Side-chain swaps in a nanobody against a DUF424 protein

The target, a DUF424 domain-containing protein from Sulfolobaceae: MDVIVKVLHKEDNVFVNVCETELLGKKFRENGLLLDVNLEFYEGDPMELDAALSMVNQATVMSLVGNRLVDEAIKRGIVHKNSTLKVAGVAFAQVYNL

The starting nanobody: EVQLLESGGGLVQPGGSLRLSCAASGFTISDNNMSWVRQAPGKGPEWVSGIDSILGITYYAASVKGRFTISRDNSKNTLYLQMNSLRAEDTAVYYCARSYTVPPGLYSEPRGQGTLVTVSS

Structure prediction before any mutation:
Amino acid sequence: MDVIVKVLHKEDNVFVNVCETELLGKKFRENGLLLDVNLEFYEGDPMELDAALSMVNQATVMSLVGNRLVDEAIKRGIVHKNSTLKVAGVAFAQVYNL
Amino acid sequence: EVQLLESGGGLVQPGGSLRLSCAASGFTISDNNMSWVRQAPGKGPEWVSGIDSILGITYYAASVKGRFTISRDNSKNTLYLQMNSLRAEDTAVYYCARSYTVPPGLYSEPRGQGTLVTVSS
Repeated sequence: MDVIVKVLHKEDNVFVNVCETELLGKKFRENGLLLDVNLEFYEGDPMELDAALSMVNQATVMSLVGNRLVDEAIKRGIVHKNSTLKVAGVAFAQVYNL
Repeated sequence: EVQLLESGGGLVQPGGSLRLSCAASGFTISDNNMSWVRQAPGKGPEWVSGIDSILGITYYAASVKGRFTISRDNSKNTLYLQMNSLRAEDTAVYYCARSYTVPPGLYSEPRGQGTLVTVSS
């Protein structure tokens, strides 16, 4: 499985957190930023990348960690290239569907 | 020019309470996702709590849920952490930070000196 998906429900909001499998539990630091792929918010169910990204319409907020995952999200128009960040070579993006 | 000043730490017995403050300058707290992060001696940083600027929702690590409450006072540009039912494992230096996500995944490294909380008999 390419990615790990954690779905969190809080009040009326649905958070879909997706990270590439090998990144789970890791921390990345660069230029005063910390990217923390902590287990509490990212440990979930293994899933194929395509299936995970298809969940965007169900999410209030979708968080994406990993270069392949973010690149594909950009190609699908889920996130804009200019709204992504990299920390120590690892891409991160978040989209709000309000 | 961004500055965060943590205060309110101290020595407290197990079961006690403390309220931490984080005064911000150079940016507006209510326009930003904010987090509390702690670091125990010899360990890496641990995210504790966060508040979402867009949704206004608060989040807590499992280890503190039900005991800690994050809040903010926008008129004072200040973030708070109310800590109740303190335990020895809560001993750490506590920092506030801007977060780029809530729940957390990406935040600024702590910049201030933090405020030390020691929970001991």

The site lies mostly on the target's strands. The binder's CDR2 loop meets target Lys10, Asn13, Phe15 and Tyr96. CDR3 pairs its backbone with target Gly32, Leu34 and Asp36 and covers hydrophobic target residues including Leu35, Phe41, Leu85 and Phe92. Numbering is sequential along each chain and follows no antibody scheme.

All structures and binding changes here are computed, and none is confirmed by measurement. Each variant is made from the running best, initially the starting nanobody, and compared with it.

1. Is predicted binding lower or higher after Gly105Glu? Neither; it is essentially the same. This CDR3 position keeps its backbone hydrogen bond to target Asp36, and the glutamate adds hydrogen bonds to target Tyr42 and Ser63. The cost of taking a charge out of water may offset them. The swap is not kept.

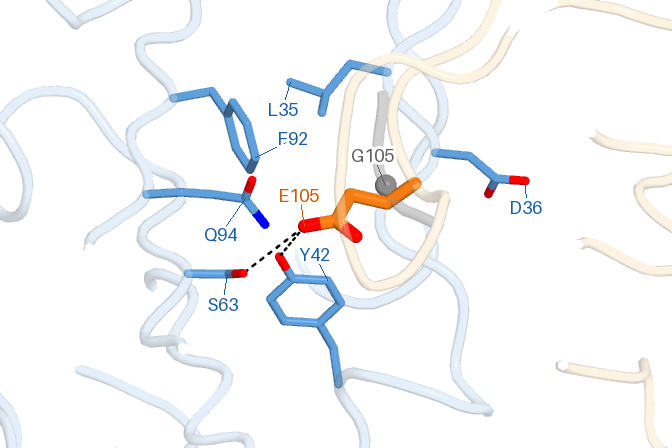
Gly105Glu, with the old residue gray, the new one orange, and target residues including Asp36, Tyr42 and Ser63 blue. Each close-up shows one of several predicted models, with close polar atoms joined by dashes; the discussion ignores those that don't recur across predictions.

2. Does Thr101His reduce the binder's affinity? No, predicted affinity seems steady. Threonine in this CDR3 position rests on target Phe92, and the larger histidine also reaches target Gln94. The extra contact brings no evident benefit, so threonine stays.

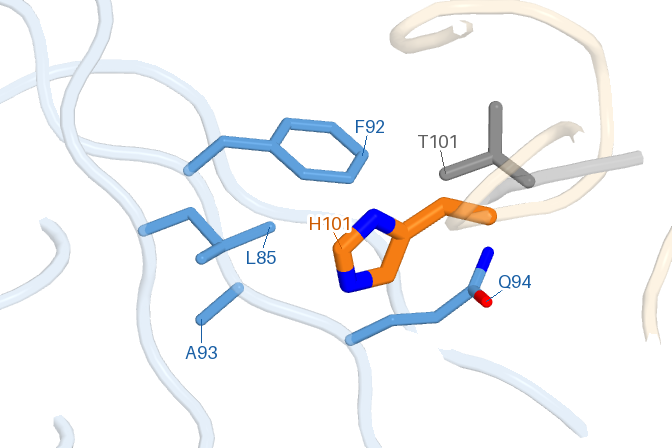
Thr101His beside target Phe92 and Gln94.

3. Will Ile54Lys let the binder engage the target more strongly? No, about as strongly, by prediction. Either side chain at this CDR2 position lies against target Tyr96, so lysine's hydrocarbon stem may stand in for isoleucine. The running best is unchanged.

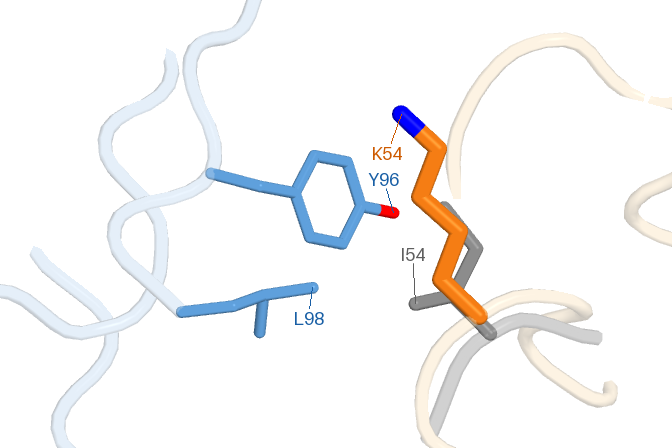
Ile54Lys beside target Tyr96 and Leu98.

4. Does Tyr107Val strengthen binding? No, computed binding stays about the same. Valine preserves this CDR3 residue's packing and backbone hydrogen bond with target Leu34, suggesting that the ring is dispensable. Binder Pro45 gains contacts, while binder Glu109 loses its salt bridge to target Arg29. Tyrosine stays.

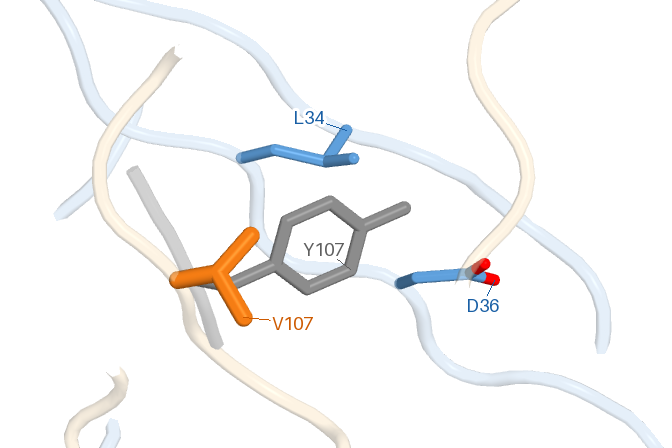
Tyr107Val beside target Leu34 and Asp36.

5. What would you expect from Tyr59Phe? Expect stronger binding, probably. The CDR2 ring stays on target Phe15 and, in this model, leaves target Lys10. The swap removes only a hydroxyl, so a purely nonpolar ring may suit this patch better. This variant becomes the running best.

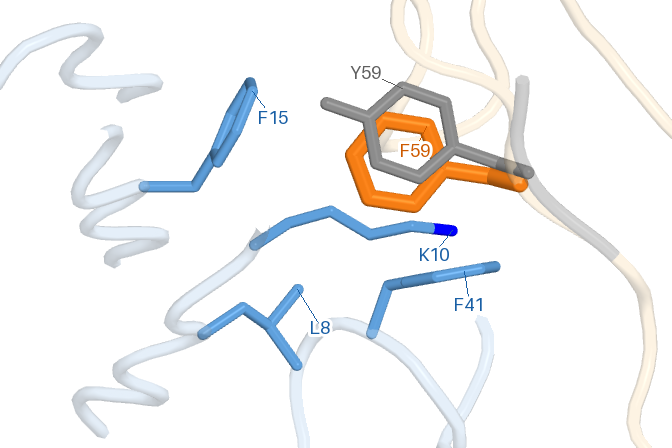
Tyr59Phe among target Leu8, Lys10, Phe15 and Phe41.

6. Is modelled binding lower or higher after Ile54Leu? Neither; it is essentially unchanged. Leucine keeps the contact with target Tyr96 and adds target Leu98. Together with the lysine variant, this suggests a tolerant position. Isoleucine is retained.

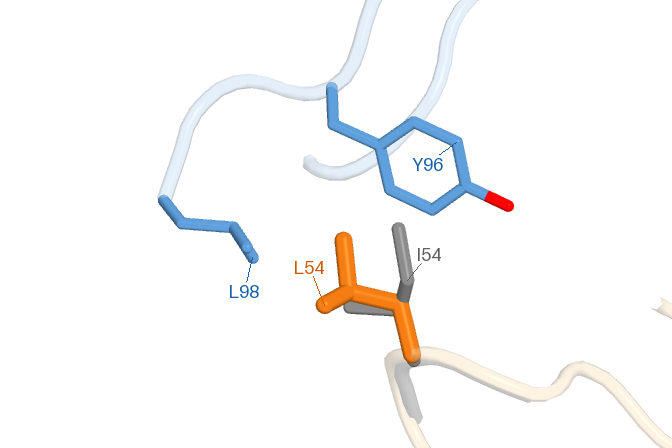
Ile54Leu beside target Tyr96 and Leu98.

7. Does Phe59Thr reduce affinity? Yes, predicted affinity seems to decrease. Phenylalanine lies against target Phe15, whereas threonine makes no lasting contact with the target. It is probably too short to replace the ring, and phenylalanine stays.

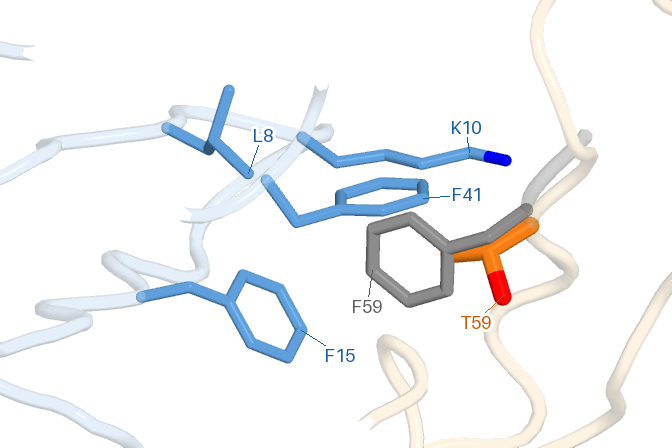
Phe59Thr among target Lys10, Phe15 and Phe41.

8. Will Ile57Thr/Phe59Tyr/Thr101Asn/Leu106Ile let the binder engage more strongly? No, less strongly, by prediction. In CDR2, residue 57 loses target Asn13 and Phe15, and residue 59 regains its hydroxyl. In CDR3, residue 101 loses target Gln94, although Ile106 reaches more of the hydrophobic surface. The hydroxyl plausibly contributes, given variant 5, but the swaps cannot be separated here. None is kept.

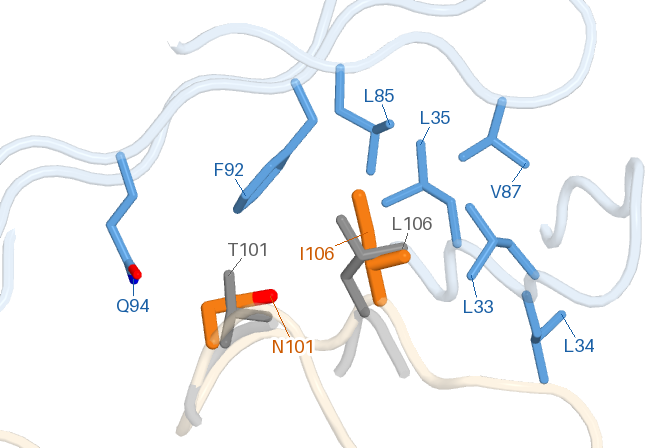
Thr101Asn/Leu106Ile near target Leu35, Leu85, Phe92 and Gln94.

9. Does Ser30Gly/Ile57Val/Pro103Gly/Gly105Ser strengthen binding? Yes, it strengthens predicted binding. Ser105 keeps the backbone bond to target Asp36 and adds packing and a hydrogen bond with target Tyr42. Also in CDR3, Gly103 gives up proline's contact with target Phe15 and only grazes target Phe41, while binder Val102 takes up contact with target Phe15. Val57 holds target Lys10 and Phe15 but loses Asn13, and residue 30 in CDR1 has no stable contact either way. A small, uncharged partner for target Tyr42 may help, as may a more flexible loop, but no swap is isolated. All four enter the running best.

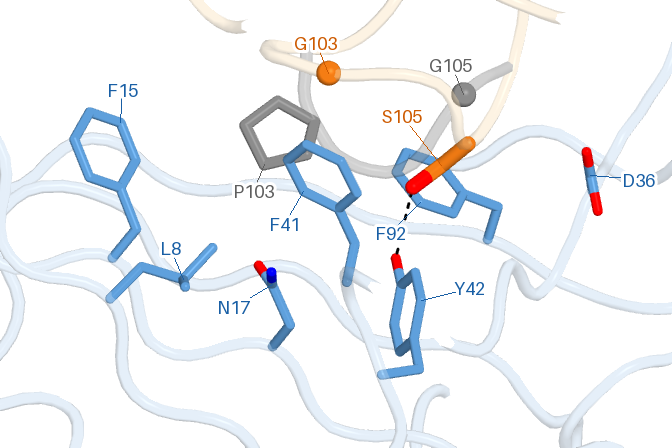
Pro103Gly/Gly105Ser near target Phe15, Asp36, Phe41 and Tyr42.

10. What would you expect if Asp52Gly were applied? Expect stronger binding, probably. This CDR2 position loses its hydrogen bond to target Tyr96 and makes no replacement contact. Binder Leu55 gains target Asn13, and binder Val102 leaves target Phe15. The contacts do not readily explain the gain; perhaps shielding the aspartate's charge from water costs more than its bond returns. Glycine joins the running best.

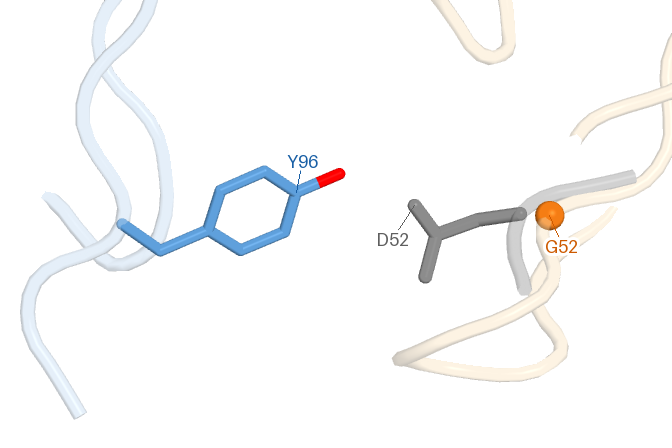
Asp52Gly beside target Tyr96.

11. Is predicted binding lower or higher after Leu55Val/Tyr100Pro/Thr101Val/Leu106Gly? Far lower, and the binder sits differently on the target. Residue 55 loses its hold on target Asn13, Phe15, Thr60 and Tyr96. The three CDR3 positions give up their packing against target Leu33, Leu35, Leu85 and Phe92. Losing nonpolar contact in both loops is the likely cause, and the variant is dropped.

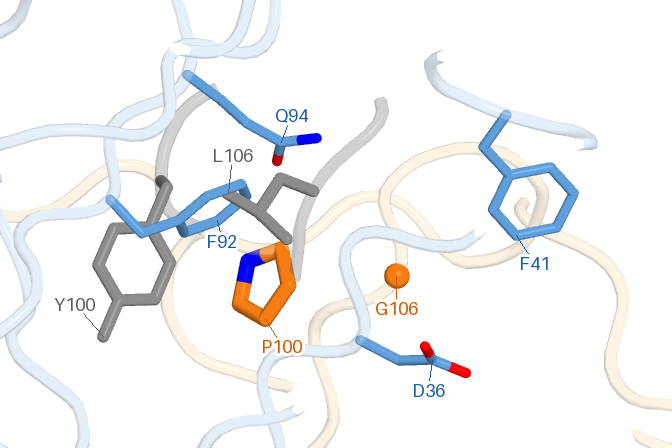
Tyr100Pro/Leu106Gly near target Asp36, Phe41, Phe92 and Gln94, with the old binder overlaid on the new pose.

12. Does Val57Ile/Val102Ala/Ser105Gly/Leu106Gly reduce affinity? Yes, computed affinity seems to fall sharply. The binder cannot be placed reliably, so its new contacts are unknown. The glycines remove side chains that meet target Leu35, Tyr42 and Phe92, and may leave CDR3 too floppy. The running best stands.

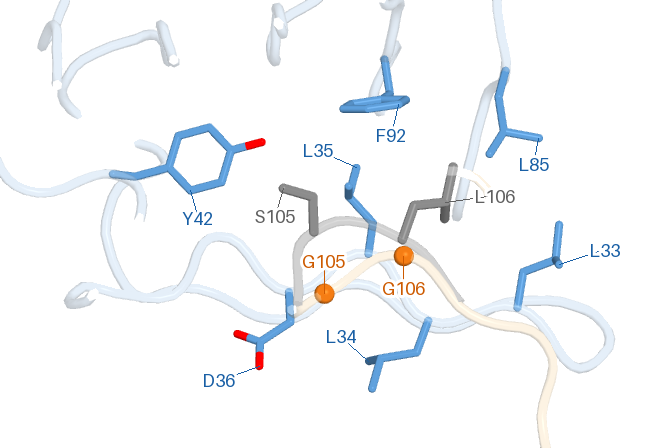
Ser105Gly/Leu106Gly near target Leu35, Asp36, Tyr42 and Phe92.

13. Will Phe59Asn/Gly103Phe/Ser105Glu/Tyr107Glu let the binder engage more strongly? No, far less strongly, by prediction, and no trustworthy arrangement emerges. The variant removes the ring at 59, which in the running best touches target Lys10, Phe15 and Phe41. It also adds bulk and two negative charges to the stretch of CDR3 near target Asp36. Any of these could hurt, and none is kept.

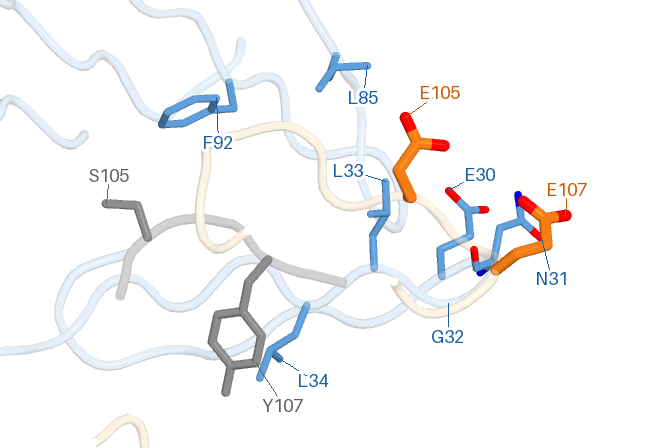
Ser105Glu/Tyr107Glu near target Leu33, Leu34 and Phe92, with the variant overlaid on the earlier pose.

14. Does Gly52Asp/Val57Ile/Phe59Tyr/Gly103Asn strengthen binding? No, modelled binding gets much weaker. Asp52 recovers its bond to target Tyr96 and Asn103 meets target Phe41, but Ile57 trades target Phe15 for Asn13, and Tyr59 retains only target Phe15. Undoing the individually favorable swaps at 52 and 59 probably contributes. The variant is set aside.

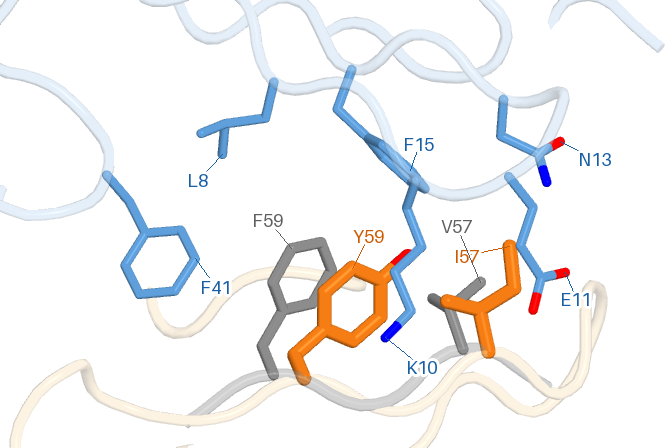
Val57Ile/Phe59Tyr near target Lys10, Asn13, Phe15 and Phe41.

15. What would you expect from Thr101Gln? Expect much weaker binding, most likely. Glutamine still touches target Phe92, but binder Ser105 loses that residue and binder Leu55 loses target Tyr96. Histidine is tolerated here in an earlier design, so size alone is a poor explanation. Glutamine may disturb how the present loops settle. Threonine stays.

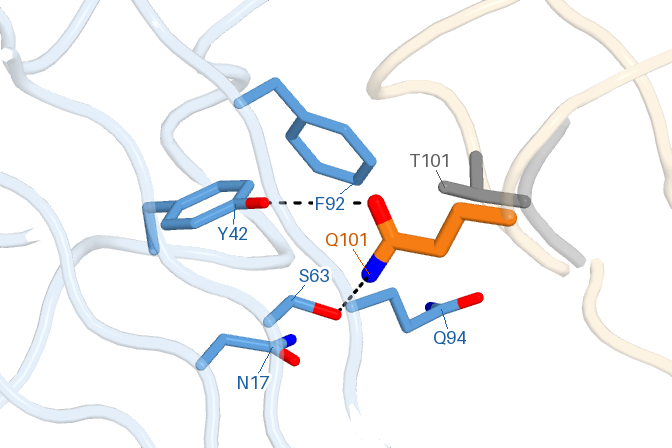
Thr101Gln near target Tyr42, Phe92 and Gln94.

16. Is computed binding lower or higher after Tyr107Arg? Far lower. Tyrosine packs and pairs its backbone with target Leu34, but the arginine variant gives no dependable structure to compare. Since valine is tolerated in the starting design, the charge may matter more than the loss of the ring. The swap is dropped.

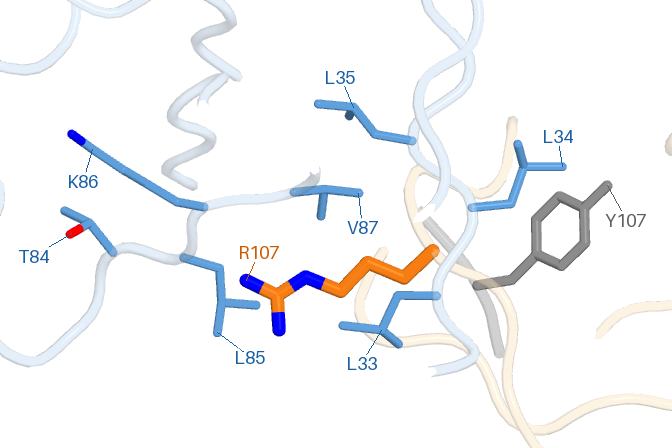
Tyr107Arg near target Leu33, Leu34 and Leu85, with the variant overlaid on the earlier pose.

17. Does Leu106Tyr reduce affinity? Yes, predicted affinity seems to decrease greatly. Leucine sits against target Leu35 and Phe92. Tyrosine keeps target Phe92 and adds Leu33, Leu85 and Val87, but loses Leu35. Although it touches more residues, the rigid ring with its polar tip may fit this hydrophobic patch poorly. Leucine stays.

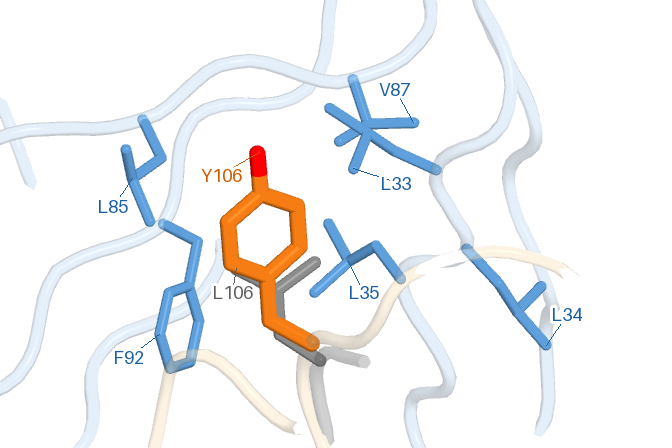
Leu106Tyr among target Leu33, Leu35, Leu85, Val87 and Phe92.

18. Will Val57Thr/Phe59Tyr/Pro104Gly/Ser105Gly let the binder engage more strongly? No, far less strongly, by prediction. Residues 57 and 59 keep their partners but become more polar. Residue 104 loses proline's firm contact with target Asn38 and Phe41, and residue 105 retains only its backbone bond to target Asp36. A looser CDR3 and a more polar CDR2 may both contribute. None of the swaps is kept.

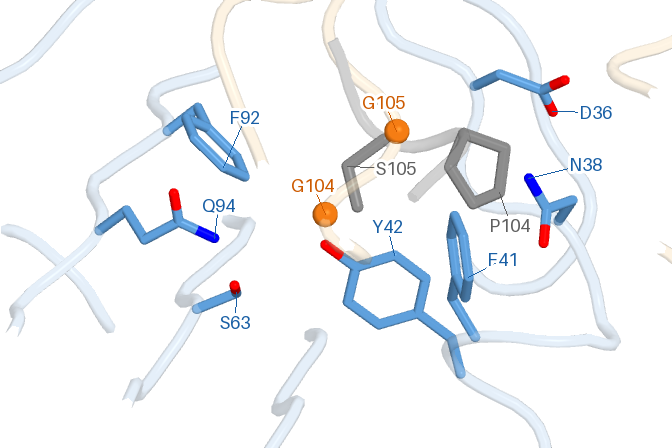
Pro104Gly/Ser105Gly near target Asp36, Asn38, Phe41 and Tyr42.

The overall best is variant 10, which carries Ser30Gly/Asp52Gly/Ile57Val/Tyr59Phe/Pro103Gly/Gly105Ser. It is predicted to bind far better than the start, and its interface is modelled with moderate confidence.

Its sequence: EVQLLESGGGLVQPGGSLRLSCAASGFTIGDNNMSWVRQAPGKGPEWVSGIGSILGVTFYAASVKGRFTISRDNSKNTLYLQMNSLRAEDTAVYYCARSYTVGPSLYSEPRGQGTLVTVSS

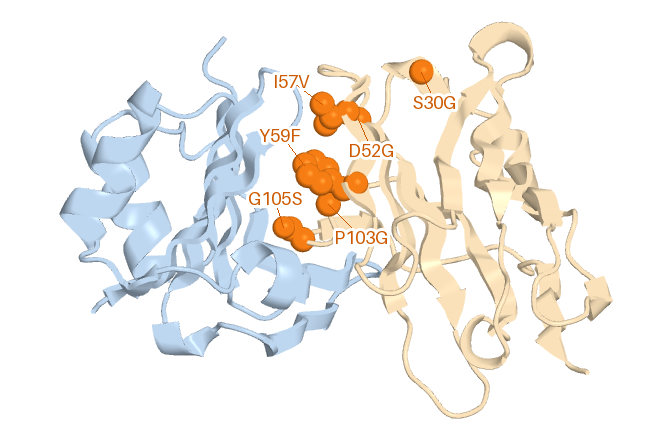
The final complex, with the target pale blue, the binder pale orange, and side chains that differ from the start as orange spheres.

In the binder's CDR2, the predictions favor nonpolar cover for target Phe15, supplied by Leu55, Val57 and Phe59. Phenylalanine is preferred to tyrosine or threonine at 59, and glycine to aspartate at 52. Position 54 accepts isoleucine, leucine or lysine.

In CDR3, they favor backbone pairing of binder residues 105, 107 and 109 with target Asp36, Leu34 and Gly32. Around that pairing, the best design sets Tyr100 against target Leu33 and Leu85, Thr101 against target Phe92, Pro104 against target Phe41, and the aliphatic Leu106 against target Leu35 and Phe92. Position 107 appears to suit an uncharged side chain that can pack on target Leu34. Val57, Gly103 and the small, polar Ser105 are supported only as part of a group.

The predictions argue against glutamine at 101, tyrosine at 106, arginine at 107, and combinations that strip side chains from 104 to 106. They also caution against adding contacts for their own sake, since a new hydrogen bond can leave predicted binding unchanged and the loss of one can accompany a gain.